The target is a phage Cro/CI transcriptional regulator, or possibly one domain of it.

Target sequence: MNKKIKKGKYDVLTISNYVLKYSKQKGYFINITKLMKLLYFIQAKELVENNKKCFNEKILAWEFGPAIYEVFEKYKLMFGLNGILTNDDESIDKKTKKIIESIVEKYSDKDAMDLTNQTHSSGPWKQYWEIDKNSIKNEIPVEEIKKFYSSDKGIKEIE

Starting minibinder, 63 residues: SLKDMIRILRSIIEDDFVTLANFKKLGDSAENLRDYEITKTDIAVLQPILAAVEKEYRRRFGN

Predicted complex (target, then binder):
Amino acid sequence: MNKKIKKGKYDVLTISNYVLKYSKQKGYFINITKLMKLLYFIQAKELVENNKKCFNEKILAWEFGPAIYEVFEKYKLMFGLNGILTNDDESIDKKTKKIIESIVEKYSDKDAMDLTNQTHSSGPWKQYWEIDKNSIKNEIPVEEIKKFYSSDKGIKEIE
Amino acid sequence: SLKDMIRILRSIIEDDFVTLANFKKLGDSAENLRDYEITKTDIAVLQPILAAVEKEYRRRFGN
């Protein structure tokens, strides 16, 4: 009841740019499906550790796991993301950069379908996907994301 | 390396199939139909390239 989750400071595309910049510097290949899964886990880690959103855009339950419409729209038709020139991210604070880097490193050796299967088998995605499989609007509430990733099972996926 | 090229090509094609599925759910606007056709074309270009790289990898490394 008094667990009000704080608003995020950044739009999701600002966070996306840093994920891509960091991954490029490390030689990690990322496609759009993996990018959206990493953003989902970044949001989860921020919610659990700091009781706030990293970004305010909705996370939706799509067929291939948690998705973010604004990210799909920005990067659709950009076949392979590692060659994309990214904007400067000087506005992102060091604490948020560490959260991003932690998640990117944790999943650096996983491909997009590994992460999709992970979100299909654990966490809140399935409940909200099954509400209406023909809808692109099924939101996964941040409260449910925080709840699962605070649990003994879920926290291992973001630690 | 040929192994890295295979991994990258597979990843891009996988993403293209996911993108096609997403476009089907976004509706039949002219923009979505165009984007759907572009994505199909990318798959059609990349699949033969992947097959050629996989064949060369098998020839060199015997798998």

The target's site spans helices and loops, mixing aromatic side chains (Phe29, Trp62, Phe64, Phe72, Phe79) with polar ones (Asn31, Thr33, Lys76). The binder meets it with its first two helices. All structures and binding outcomes here are computed, not measured. Each mutant is made from, and compared with, the best design so far, called the parent sequence.

## S11P and A21L

With S11P and A21L, does the binder hold the target any differently?

Yes, its predicted hold weakens. The parent's Ser11 hydrogen-bonds to target Asn31 and rests against Phe29, while its Ala21 only grazes the target. Proline may remove those bonds and distort the first helix, but the mutant cannot be placed reliably, and either substitution could be responsible.

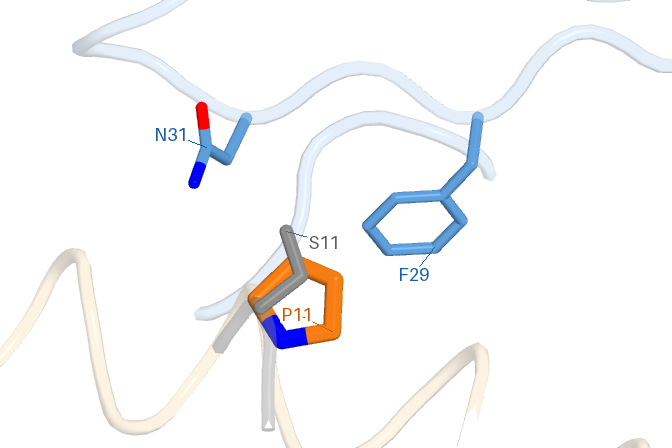
S11P near target Phe29 and Asn31, with the old side chain gray, the new one orange and target residues blue. Each close-up shows one of several predicted models, with close polar atoms joined by dashes; the text follows the consensus of the predictions, so the two can differ.

## L26K

How does L26K affect binding?

Predicted binding is severely impaired. Leu26, on the binder's first helix, lies against target Phe72 and Ile136. No dependable bound arrangement emerges for the mutant, but a charged amine plausibly suits this greasy patch poorly.

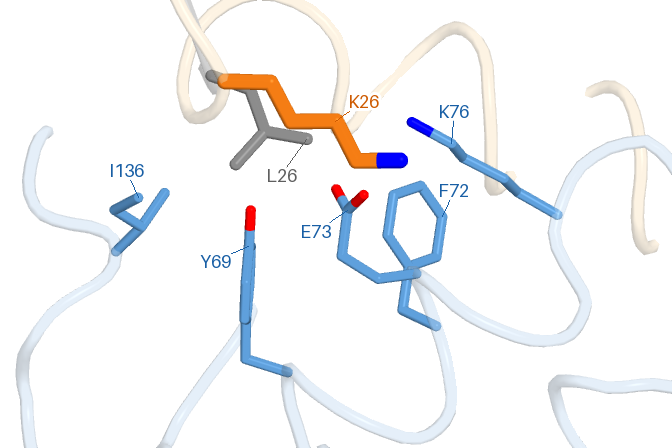
L26K overlaid on the parent's pose, near target Tyr69, Phe72, Lys76 and Ile136.

## V18L and D35M

Should V18L and D35M be carried forward?

No, they sharply undermine predicted binding. The parent's Val18 touches target Phe64, and its second-helix Asp35 forms a salt bridge with target Lys76. Leucine may crowd the first contact, and methionine cannot supply the charge for the second, though the mutant's placement is too uncertain to confirm either explanation.

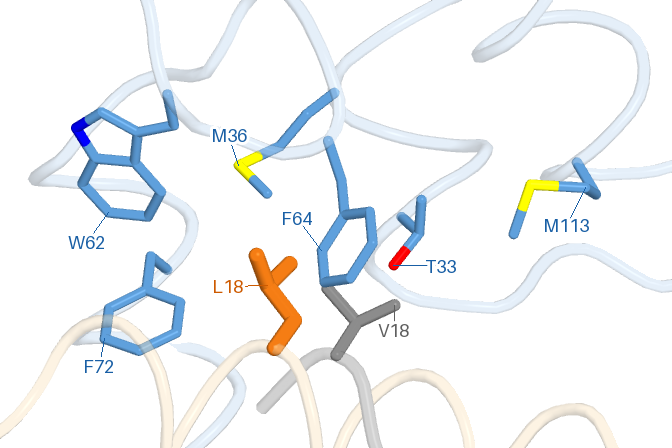
V18L among target Thr33, Met36, Trp62 and Phe64.

## S11M and E14K

Do S11M and E14K send binding up, down or neither?

Far down, in the prediction. Methionine lacks the hydroxyl that binder Ser11 offers target Asn31, and lysine reverses the charge beside target Met113. Without a trustworthy model of this complex, the cause stays open. The starting design remains the parent sequence.

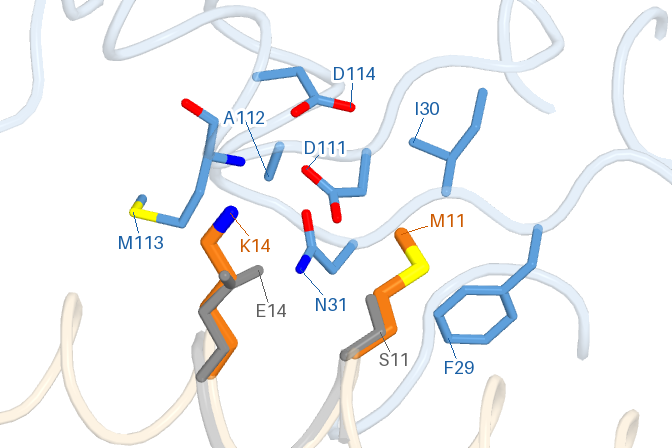
S11M and E14K overlaid on the parent's pose, near target Phe29, Asn31 and Met113.

## I12V and D16T

If we swap in I12V and D16T, does the binder's hold change?

Not really; predicted binding is about the same, and the parent sequence stays. The smaller Val12 keeps target Phe29 and Phe79 but loses Gly80, and binder Thr16 only brushes Phe79. Other contacts shift, and gains such as binder Leu46 against target Phe79 may offset the losses.

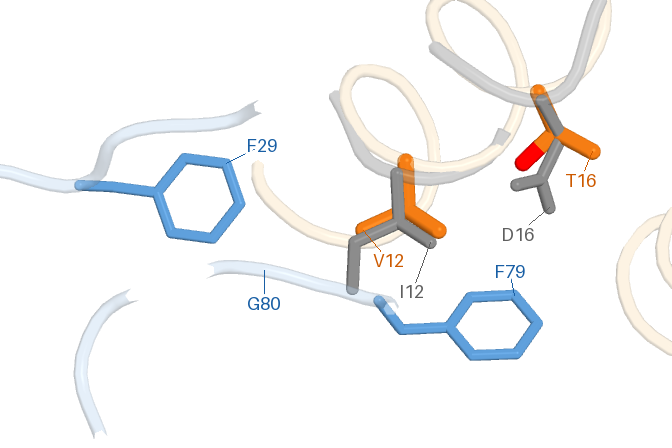
I12V and D16T beside target Phe29, Phe79 and Gly80.

## F23Q and K25R

What is the binding outcome of F23Q with K25R?

Predicted binding improves, and this becomes the parent sequence. Binder Gln23 keeps the contact with target Phe72 but gives up Lys76. Binder Arg25 retains a hydrogen bond to the target's Lys133 backbone and trades contact with Ile136 for Trp129 and a salt bridge to Glu63. That pairing may help, although neither substitution is tested alone.

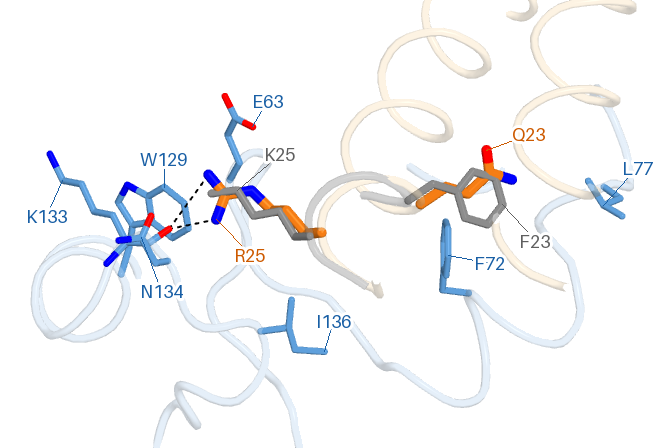
K25R and F23Q with target Glu63, Phe72, Trp129 and Lys133.

## V18S and R25Y

Should V18S and R25Y join the parent sequence?

No, they are predicted to weaken binding. Binder Tyr25 spreads along the target from Trp129 to Ile136 but loses the Glu63 salt bridge. Binder Ser18 still meets target Phe64, with less nonpolar surface than valine offers. Either change could outweigh the added contacts.

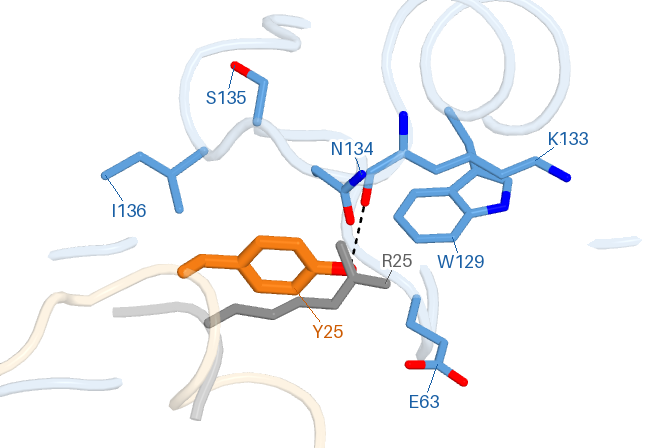
R25Y near target Glu63, Trp129, Lys133, Asn134 and Ile136.

## I12Q and E14Y

Up, down or flat: where do I12Q and E14Y take binding?

Up, as modelled, and both enter the parent sequence. Binder Gln12 stays against target Phe79, and its amide adds a hydrogen bond to the Gly80 backbone, which isoleucine's side chain cannot make. Binder Tyr14 keeps target Met113, gains Ala112 and hydrogen-bonds to Thr116. Both combine packing with a polar bond, a plausible source of the gain.

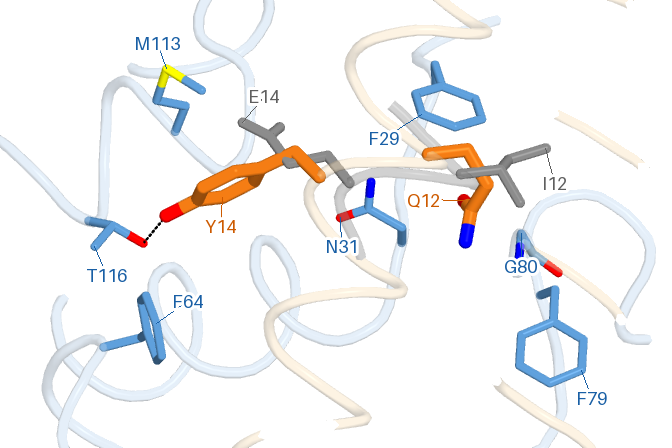
I12Q and E14Y with target Phe79, Gly80, Met113 and Thr116.

## S11L and D42M

Does the binder grip differently with S11L and D42M?

Yes, the computed grip loosens. Binder Leu11 reaches target Phe29 and Asp111 but can hydrogen-bond to Asn31 only through its backbone. On the binder's second helix, Met42 loses aspartate's contact with target Phe79. The bond from binder Tyr14 to target Thr116 also disappears, so several losses may contribute.

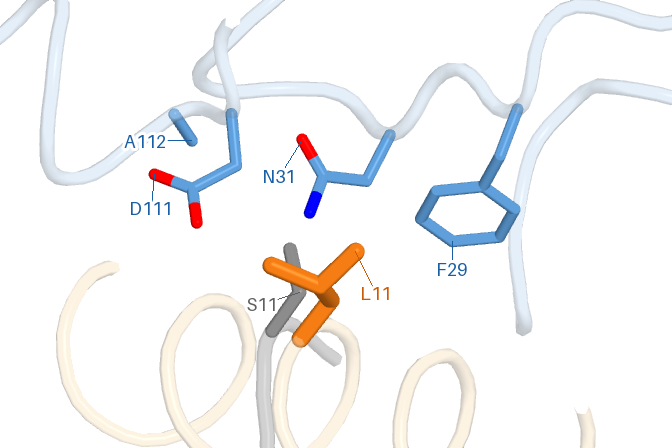
S11L beside target Phe29, Asn31 and Asp111.

## D15S

How does binding fare with D15S?

It is predicted to improve, and Ser15 joins the parent sequence. Midway along the first helix, serine still touches target Asn31 and hydrogen-bonds to Thr33, but loses aspartate's bond to the Thr33 backbone. The contacts do not explain the gain; perhaps a small neutral group is easier to bury than a charge.

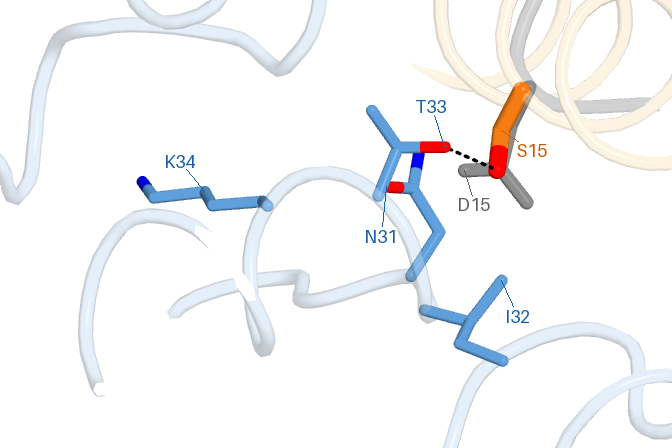
D15S beside target Asn31, Ile32 and Thr33.

## Q23L and R25A

Are Q23L and R25A worth keeping?

Yes, they boost predicted binding and form the new parent sequence. Binder Leu23 gives target Phe72 a nonpolar partner, while binder Ala25 sheds arginine's contacts and just skims target Ile136. Elsewhere, binder Leu26 gains target Trp62 and Tyr69, and binder Glu31 forms a salt bridge with target Lys76. The pair may let this region settle more snugly.

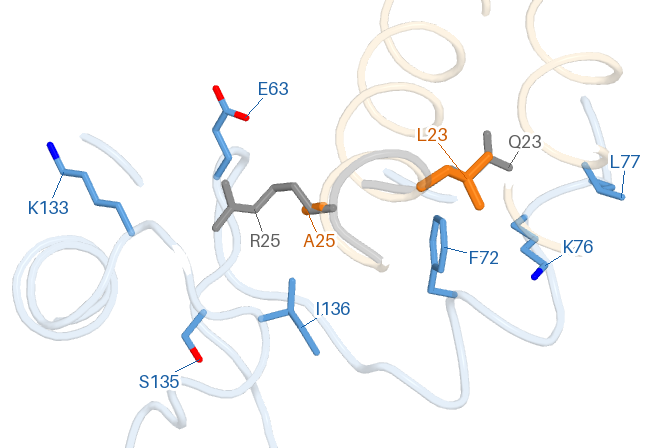
R25A and Q23L near target Phe72, Lys76, Lys133 and Ile136.

## N22Y and E31A

Is binding up, down or flat with N22Y and E31A?

Roughly flat in the prediction, so neither is kept. Binder Tyr22 retains target Trp62 and Phe72, adding contact with Phe64 and a hydrogen bond to its backbone. Binder Ala31 loses the salt bridge to target Lys76 but also removes a like charge near Glu73. These effects may cancel.

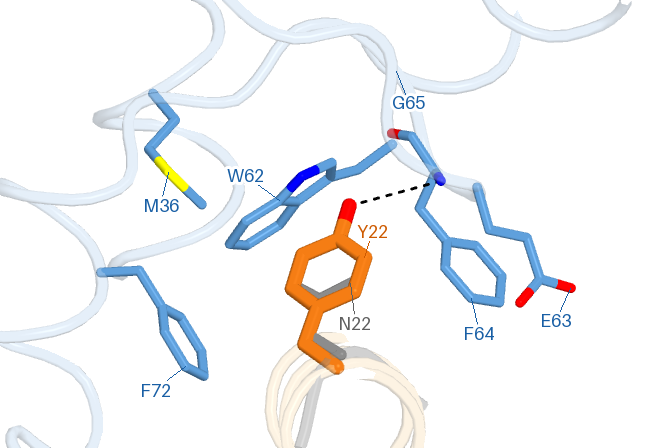
N22Y among target Trp62, Phe64 and Phe72.

## S15E and D35V

If we introduce S15E and D35V, does the binder hold on differently?

Yes, its predicted hold is far weaker. Binder Glu15 hydrogen-bonds to target Thr33 but brings back a negative charge, while binder Val35 touches target Lys76 without a salt bridge. Hydrogen bonds from binder Ser11 and Gln12 also vanish, suggesting that the longer glutamate may displace its neighbours.

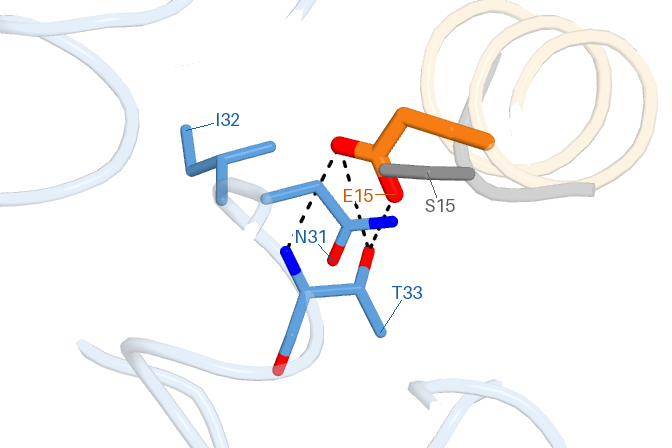
S15E beside target Asn31, Ile32 and Thr33.

## Q12V and A25Y

What happens to binding with Q12V and A25Y?

It is greatly impaired, as computed. Binder Val12 touches target Phe29, losing Phe79 and the Gly80 backbone bond. Binder Tyr25 lies against target Trp62, Trp129, Ser135 and Ile136 and hydrogen-bonds to the Ser135 backbone, yet this broader contact does not rescue the pair.

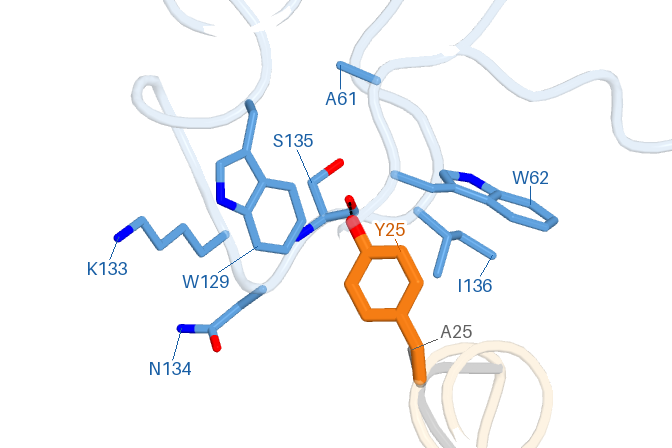
A25Y among target Trp62, Trp129, Ser135 and Ile136.

## Q12V

Should Q12V be adopted on its own?

No, it lowers predicted binding. Valine again gives up target Phe79 and the Gly80 bond, supporting a role for glutamine's reach and amide. The drop is smaller than with A25Y included, implying that binder Tyr25 adds a cost in that pairing despite its contacts.

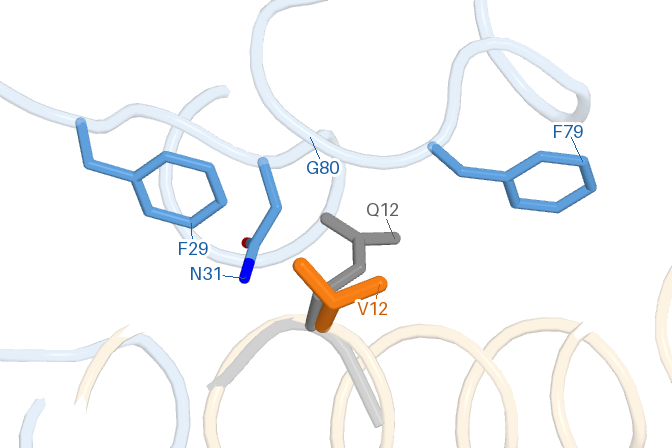
Q12V near target Phe29, Phe79 and Gly80.

## Y14V and D35V

Does binding rise, fall or stay level with Y14V and D35V?

It is predicted to fall. Binder Val14 keeps target Met113 but loses Ala112 and the Thr116 hydrogen bond, while binder Val35 again forfeits the salt bridge to target Lys76. Either loss could matter. D35V does worse alongside S15E, hinting that binder Glu15 carries its own penalty.

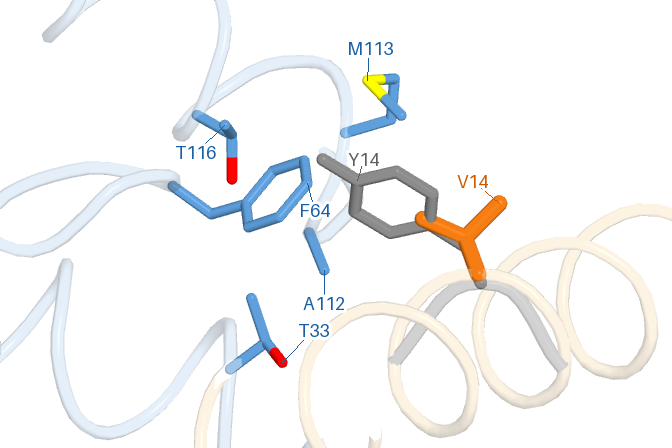
Y14V beside target Ala112, Met113 and Thr116.

## Y14Q and L26Y

Do Y14Q and L26Y alter the binder's hold?

Yes, the modelled hold weakens. Binder Gln14 loses target Ala112 and Thr116. Binder Tyr26 meets the same target residues as leucine, but the salt bridge from binder Glu31 to target Lys76 disappears. The missing ring at 14 or the extra bulk at 26 could be responsible.

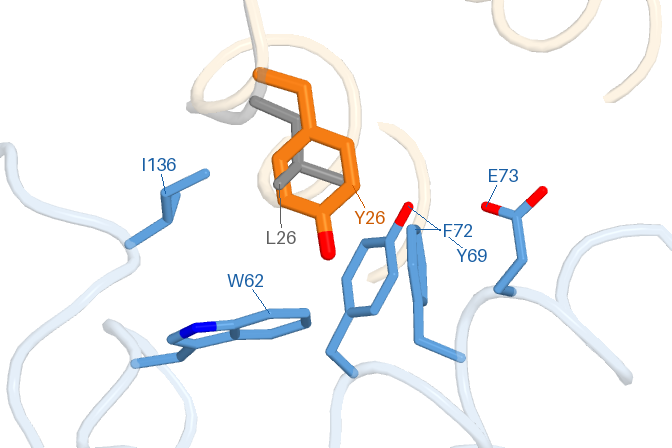
L26Y among target Trp62, Tyr69, Phe72 and Ile136.

## What the target wants

The best design is the parent sequence established by Q23L and R25A. It differs from the start by I12Q, E14Y, D15S, F23L and K25A, and is predicted to bind far better.

Final sequence: SLKDMIRILRSQIYSDFVTLANLKALGDSAENLRDYEITKTDIAVLQPILAAVEKEYRRRFGN

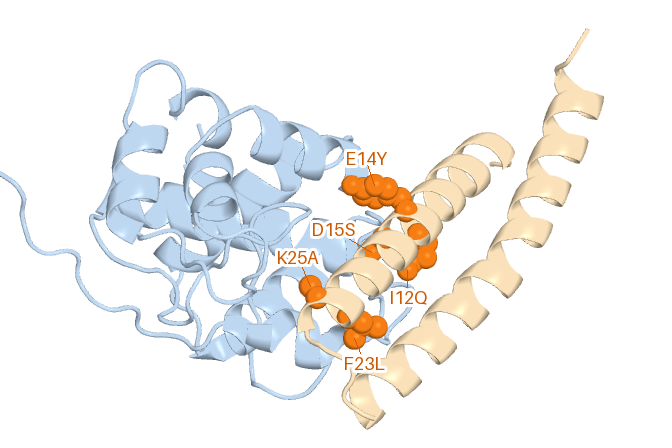
The final complex, with the target pale blue, the binder pale orange and side chains that differ from the start as orange spheres.

On the binder's first helix, the predictions favor neutral hydrogen-bonding side chains: Ser11 for target Asn31, Gln12 for the target's Gly80 backbone, Tyr14 for target Thr116 and nearby Ala112 and Met113, and a small Ser15 for target Thr33. Further along, they favor nonpolar Val18, Leu23 and Leu26 against the target's aromatic patch, with a small Ala25 alongside. On the second helix, they favor keeping Asp35 paired with target Lys76 and Asp42 against target Phe79.

The evidence is clearest at binder positions 12, 15 and 26, where substitutions stand alone; the rest comes from pairs. The predictions argue against lysine at 26, an acidic residue at 15 and valine in place of Gln12. More tentatively, they disfavor tyrosine at 25 and replacing binder Ser11, Tyr14, Val18 or Asp35, even when the mutant gains new contacts.